Designing a minibinder against a LysR family transcriptional regulator

The chemical problem at this site on a LysR family transcriptional regulator was one of mixed character. Its helices presented leucine, isoleucine and phenylalanine close to lysine, arginine and polar amides, so a binder had to cover greasy surface while accommodating groups that are costly to strip of water. All structures and binding effects described here came from computation rather than experiment.

The target sequence, possibly one domain of the protein: MEHKLSLDEFDALEQVSTLKKGAKPSACVNRNAKRLSGIKLIAFRRDGGLELTDNGRQFLFIKQCLDGLRTLADGGSHSLPSAVAQFLARKSHIEAANEPGQWQITERGRESLAESASQA

The starting minibinder, 69 residues long: SELDELISYIESGDFKPAMKLFRELAEELGLENEYTMLSAQSVFNDEEELKELFGKYYEKLKERERERQ

Backbone model:
């Protein structure tokens, strides 16, 4: 059985990724923490705080890459977070657009986006 | 065996049947998290990267099957 995370669960993952030591988790994080921990995307530190596992970081990053590709496929060219752009460009899924600092999707990127949707 | 079938698909580059068979085996062996990660990680990879990725997860299936037997 394949599980896609809901938008609420992805929001919780992202919020854990920026949670500083000692900060109180949001209601969004609290309502999702047990499930995300159960599927090993987050873990509790020794002090009882929350952190992403390596799997959680990878899952969130892949989602960010897909969101970036979707944005480019819908809108022609756009800026992207630096790590996302470097990864997708290294994979030849995006290329520099004419405007500085903007990217556009390649045919390889469109193929990956379409493949991802059909595997769901 | 199904593991032999899986590695054959991987080596021949037949990644769609490989993924389907991996999913079935992972569900049987309690490796649903690994299937989820393999599926997510495969999105951006070319054929050679996919062979390496599937090979890594194939070894995890082998290890779990040995533990069950």
């Amino acid at each position: 059985m394949e599980h896609k995370l809901s938008l609420d669960e992805f929001d919780a993952l992202e919020q854990v990724s920026t949670l500083k030591k000692g900060a109180k988790p949001s209601a969004c994080v609290n309502r999702n923490a047990k499930r995300l921990s159960g599927i090993k995307l987050i873990a509790f530190r020794r002090d009882g705080g929350l952190e992403l596992t390596d799997n959680g970081r990878q899952f969130l990053f892949i989602k960010q890459c897909l969101d970036g590709l979707r944005t480019l496929a819908d809108g022609g060219s756009h800026s992207l977070p630096s790590a996302v752009a470097q990864f997708l460009a290294r994979k030849s899924h995006i290329e520099a657009a004419n405007e500085p600092g903007q990217w556009q999707i390649t045919e390889r990127g469109r193929e990956s986006l379409a493949e991802s949707a059909s595997q769901a | 065996s199904e593991l032999d079938e899986l590695i054959s698909y991987i080596e021949s580059g037949d990644f769609k049947p490989a993924m389907k068979l991996f999913r079935e085996l992972a569900e049987e062996l309690g490796l649903e998290n690994e299937y989820t990660m393999l599926s997510a990680q495969s999105v951006f990879n070319d054929e050679e990267e996919l062979k390496e990725l599937f090979g890594k997860y194939y070894e995890k299936l082998k290890e779990r099957e040995r533990e069950r037997q």

The binder initially docked through its third helix and the residues just beyond. Its Asn33, Thr36 and Met37 lay against target Ile39, Phe59 and Asn55, respectively, and its Gln41 hydrogen-bonded to target Gln58. Binder Val43 and Phe44 met the nonpolar region around target Leu66, while binder Asn45 and Glu49 engaged target Lys91. Each mutant was made from, and compared with, the best design so far, called the baseline.

1. Y35W was predicted to be helpful. In the binder's third helix, Tyr35 had made no consistent contact, whereas tryptophan reached target Glu2 and Lys4, probably thanks to its larger ring. The effects spread further: binder Glu32 gained a salt bridge to target Arg35 and binder Asn33 a hydrogen bond to target Asn55, while binder Val43 let go of target Ser112 and Ser116. This mutant became the baseline.

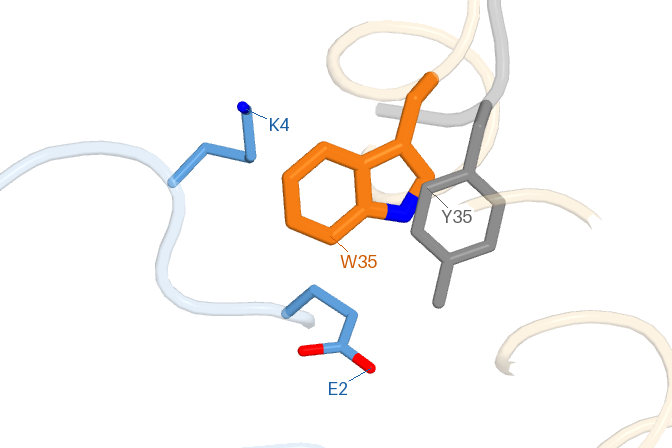
Y35W beside target Glu2 and Lys4, with the old side chain in gray, the new one in orange and target residues in blue. The close-ups each come from a single predicted structure, whose polar contacts are dashed; the text follows the consensus of the predictions, so the two can differ.

2. With S39W/V43F, computed binding went down. Binder Ser39 had only grazed the target's N terminus, and tryptophan there leaned on target Phe59. A helical turn along, Phe43 kept valine's contacts with target Ile62 and Leu66 but exchanged Met1 for Ser116. The added bulk may have shifted the helix, though neither swap could be blamed individually.

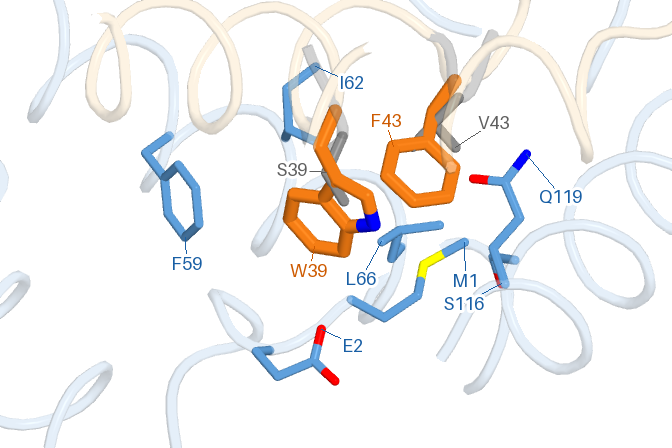
S39W/V43F with target residues including Met1, Phe59, Ile62, Leu66 and Ser116.

3. S39R made predicted affinity fall sharply. Serine had sat at the fringe of target Met1 and Glu2, but the arginine mutant could not be placed reliably on the target. A long cation may have been unwelcome near the target's amino terminus and Lys4.

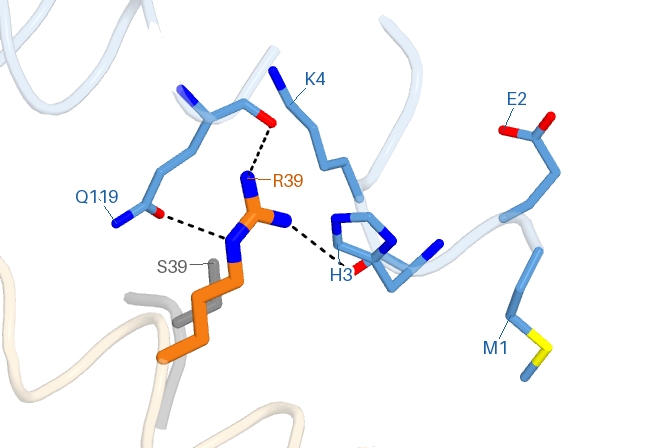
S39R with target Met1, Glu2, His3, Lys4 and Gln119.

4. N33D was predicted to be very harmful. Binder Asn33 had rested on target Ile39 and Lys40 and hydrogen-bonded to Asn55; with aspartate, no trustworthy complex emerged. The two side chains are nearly the same shape, which suggested that the cost lay in putting a charge against nonpolar Ile39, despite the neighbouring lysine.

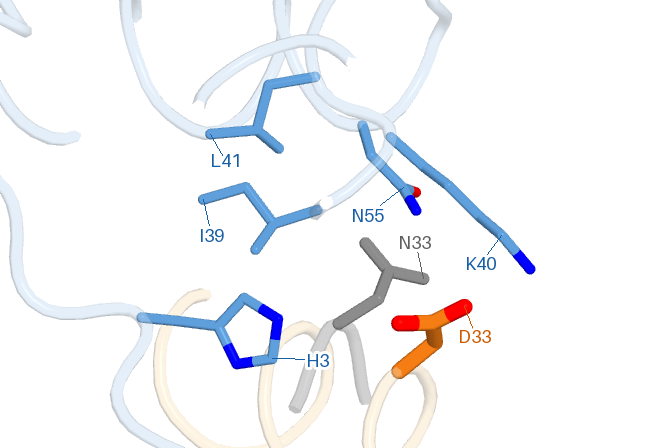
N33D among target His3, Ile39, Lys40, Leu41 and Asn55.

5. F44Y gave a much poorer predicted binder. From the loop after the third helix, Phe44 had reached into a pocket lined by target Ile62, Cys65, Leu66, Leu69, Phe87, Leu88 and His93. The mutant's docking was too uncertain to read, but burying a hydroxyl in such greasy surroundings would plausibly be expensive.

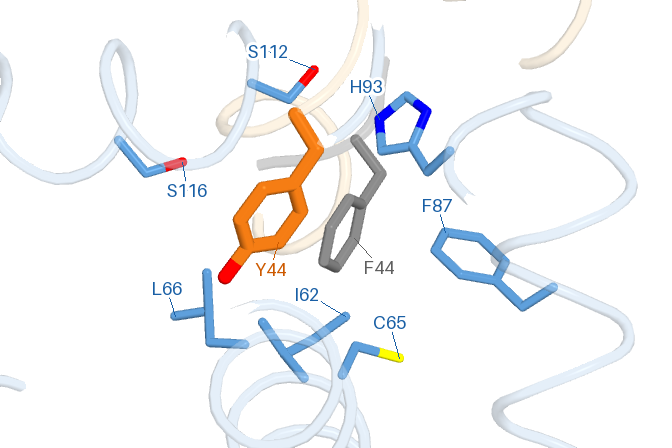
F44Y with target residues including Ile62, Cys65, Leu66, Phe87 and His93.

6. With N33G/T36I, the modelled interface improved. Binder Thr36 had touched only target Phe59, while isoleucine spanned Lys4, Ile39 and Phe59. Glycine at binder position 33 gave up the hydrogen bond to target Asn55 and most of asparagine's packing, and elsewhere binder Ala40 gained target Met1. Broader nonpolar coverage by isoleucine was an appealing explanation, but the swaps were not separated. Both were carried forward, alongside Trp35.

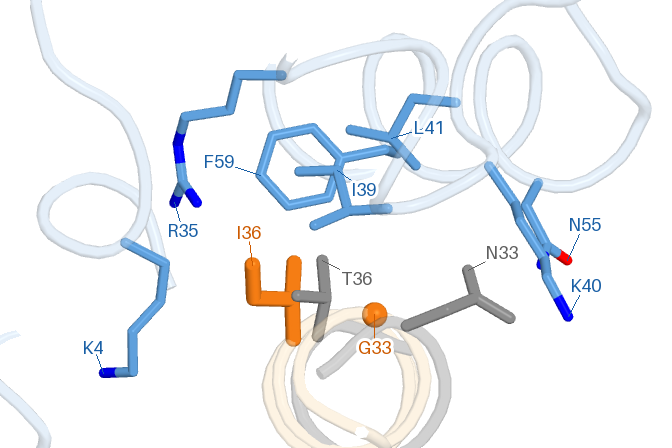
N33G/T36I with target residues including Lys4, Ile39, Lys40, Asn55 and Phe59.

7. S39R, tried on this new baseline, sent computed binding far down. Serine had been skimming target Met1, Lys4 and Gln119, and arginine again left the binder without a credible placement. The repeat suggested that a position can contribute little contact and still restrict size or charge.

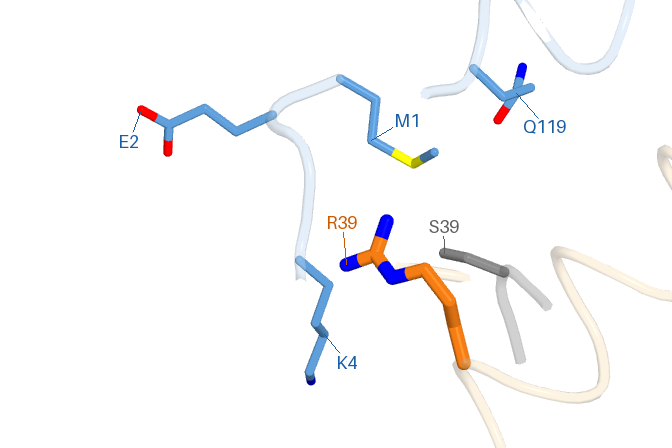
S39R next to target Met1, Glu2, Lys4 and Gln119.

8. Under I36L/V43A, the modelled interface deteriorated badly. Binder Leu36 kept target Lys4 and Phe59 but traded Ile39 for Leu5. Binder Ala43 retained a backbone hydrogen bond to target Ser112 while losing valine's contacts with Met1, Ile62 and Leu66. Nonpolar packing had changed at two places along the helix, and either or both could have been responsible.

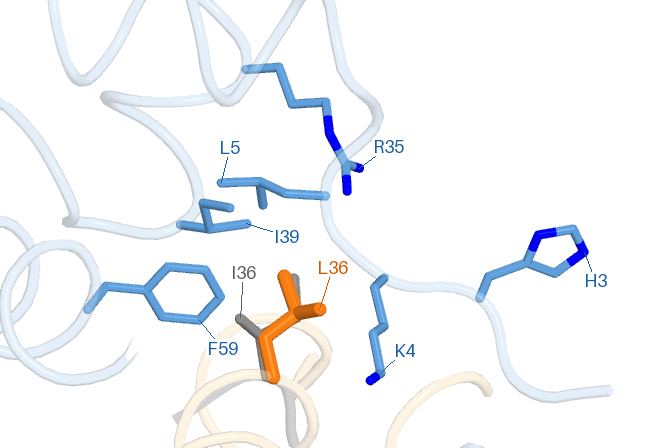
The I36L swap with target His3, Lys4, Leu5, Arg35, Ile39 and Phe59.

9. Predicted affinity fell steeply with E34I/F44V. Binder Glu34 had only brushed target Lys40, whereas Phe44 had filled the hydrophobic pocket, and the mutant yielded no dependable structure of the complex. Valine was probably too short for that pocket, although removing an acid near a target lysine may also have mattered.

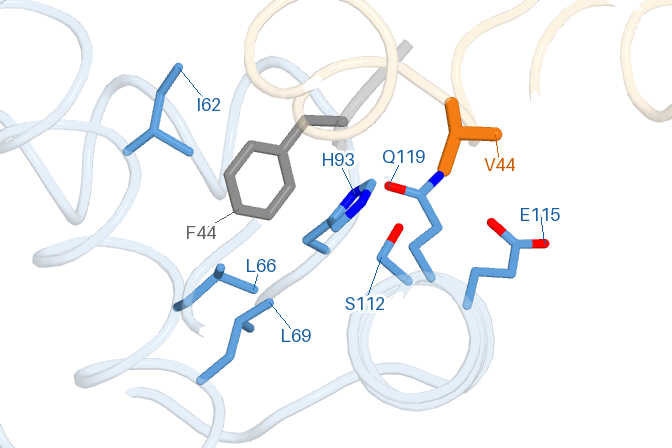
F44V laid onto the baseline's pose, with target residues including Ile62, Leu66, Leu69 and His93.

10. V43D was predicted to be severely harmful. Binder Val43, at the end of the third helix, had nestled against target Met1, Ile62 and Leu66, and no convincing binding mode remained with aspartate. A carboxylate there would presumably have shed its water without finding a partner among those side chains.

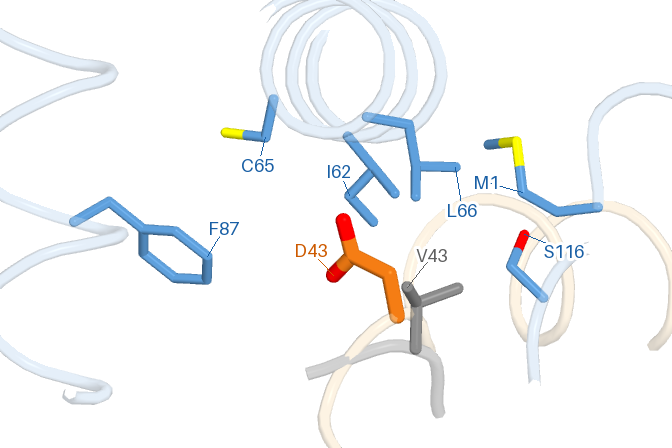
V43D superimposed on the baseline's pose, with target residues including Met1, Ile62, Cys65 and Leu66.

11. W35Y raised predicted affinity. Both rings lay against target Lys4, so the contacts did not explain the gain. The swap undid the first one, but in a different setting: since N33G/T36I, tryptophan had no longer reached target Glu2, and its extra size may have stopped being useful. The baseline now carried Gly33 and Ile36, with Tyr35 restored.

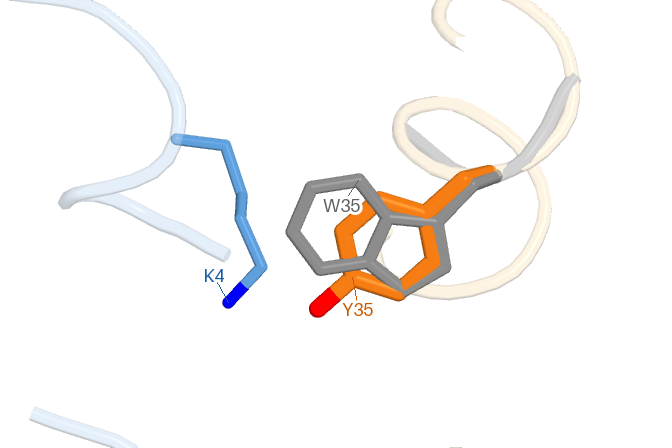
W35Y beside target Lys4.

12. M37F produced a far poorer predicted binder. Binder Met37 had fitted against target Asn55, Gln58 and Phe59 along one helix, and the mutant could not be docked with any certainty. Both residues are hydrophobic, so shape was the likelier issue, since a flexible methionine can follow a surface that a rigid ring cannot.

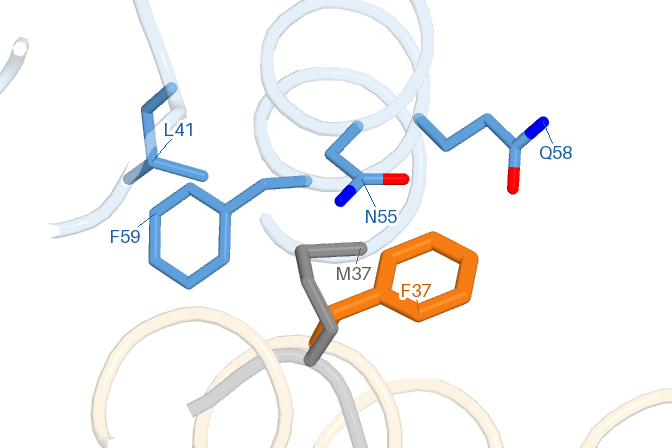
M37F with target Leu41, Asn55, Gln58 and Phe59.

13. Computed binding went down with F44M. Methionine still reached target Cys65, Leu66, Leu69, Phe87 and His93, but lost phenylalanine's contacts with Ile62 and Leu88. Contacts around the target's N terminus were also reshuffled. The slimmer side chain apparently suited the pocket's chemistry while filling it less completely.

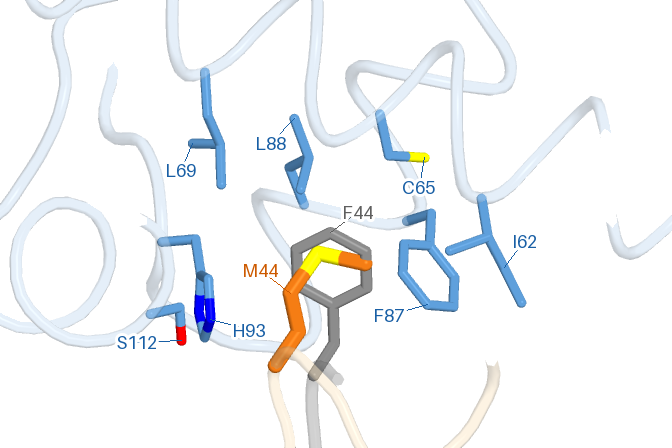
F44M with target residues including Ile62, Cys65, Leu69, Phe87 and Leu88.

14. F44Y, made on the current baseline, was again predicted to be very harmful. This time the complex could be read: tyrosine occupied the pocket and hydrogen-bonded to the backbone of target Ile62 and Leu66, but lost Leu69. Binder Val43 also slipped off target Met1 and Ile62. The new hydrogen bonding seemingly failed to repay the burial of a hydroxyl and the disturbed packing.

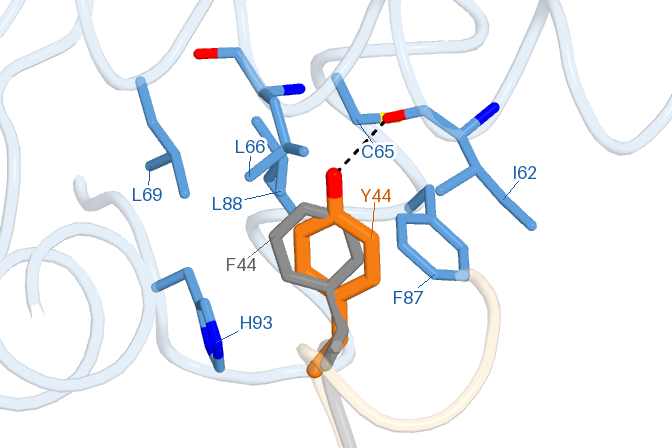
F44Y among target Ile62, Cys65, Leu66, Leu69, Phe87, Leu88 and His93.

15. Y35E caused a large fall in predicted affinity. Tyrosine had lain along target Lys4, and although glutamate might have been expected to pair with that lysine, no reliable arrangement was found. An aromatic face, which tyrosine and tryptophan both offered, seemed more useful here than an opposite charge.

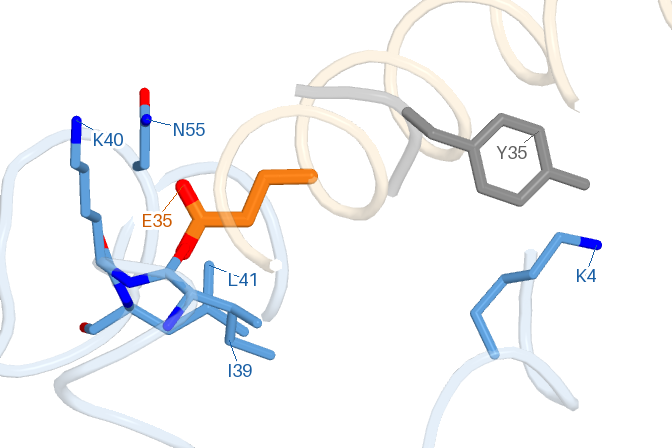
Y35E overlaid on the baseline's pose, with target Lys4, Ile39, Lys40, Leu41 and Asn55.

16. The modelled interface deteriorated with F44L. Of the pocket residues that phenylalanine had touched, leucine held only target Phe87 and Leu88. A new hydrogen bond from binder Ser39 to target Gln119 did not make up the difference. As with methionine, hydrophobicity without the ring's size and shape appeared insufficient.

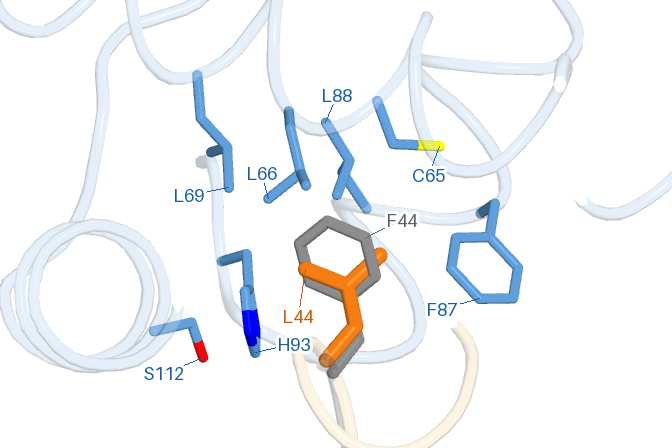
F44L with target residues including Cys65, Leu66, Leu69, Phe87 and Leu88.

17. E32V was a poorer predicted binder. Early in the third helix, Glu32 had formed a salt bridge with target Arg35 and rested against Ile39. Valine lost both and met target Met1 instead, while binder Arg23 and Glu27 picked up target His3. The charge pair had probably helped to hold this end of the helix in position.

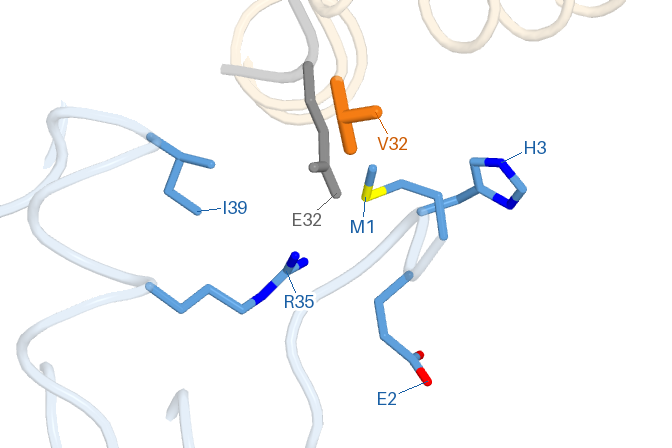
E32V with target Met1, Glu2, His3, Arg35 and Ile39.

18. I36L drove computed binding down sharply. Isoleucine had bridged target Lys4, Ile39 and Phe59, but leucine touched only His3 and Lys4, leaving both hydrophobic partners. The residues are isomers, so the position of the branch likely decided the fit. In this background, the swap did not need V43A to do serious predicted harm.

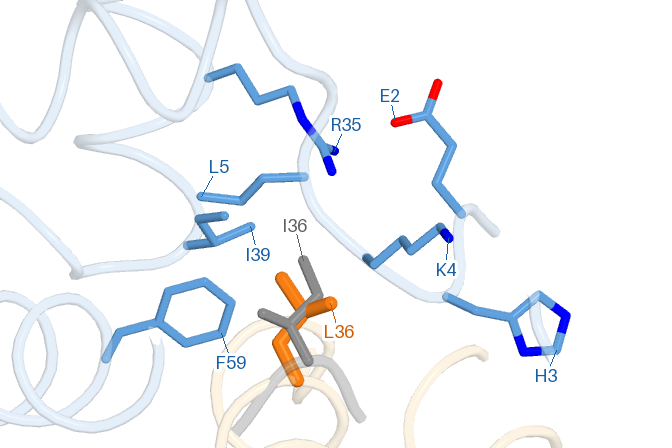
I36L with target residues including His3, Lys4, Ile39 and Phe59.

The best design overall was mutant 11, a far better predicted binder than the start. Because position 35 had returned to tyrosine, its only net change was N33G/T36I.

Its sequence: SELDELISYIESGDFKPAMKLFRELAEELGLEGEYIMLSAQSVFNDEEELKELFGKYYEKLKERERERQ

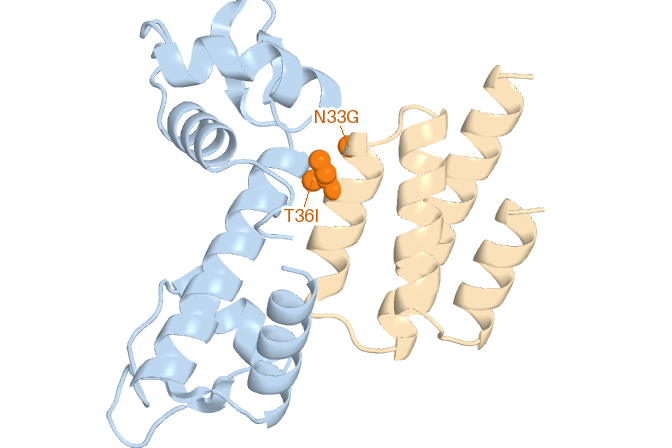
The whole final complex, with the target in pale blue, the binder in pale orange and the side chains that differ from the start as orange spheres.

The predictions favored a closely fitted nonpolar core. At binder position 44 they preferred phenylalanine, seated in the target pocket bounded by Ile62, Leu66, Leu69, Phe87 and their neighbours; methionine and leucine fell short, and tyrosine far shorter. Along the binder's third helix they favored Val43 against target Ile62 and Leu66, flexible Met37 beside target Gln58 and Phe59, and beta-branched Ile36, introduced together with Gly33, across target Ile39 and Phe59. Binder position 35 did best with an aromatic ring against target Lys4, the preferred ring depending on the neighbouring swaps.

Around that core, the best model paired binder Glu32, Glu34 and Glu49 with target Arg35, Lys40 and Lys91, respectively. It also hydrogen-bonded binder Gln41 to target Gln58, and binder Asn45 to target Lys91 and Arg108. Of these polar positions only 32 was changed alone, and there the acid was preferred to valine. The predictions argued against aspartate at binder positions 33 and 43, glutamate at 35 and arginine at 39, and against assuming that one hydrophobic side chain could stand in for another at 36, 37 or 44.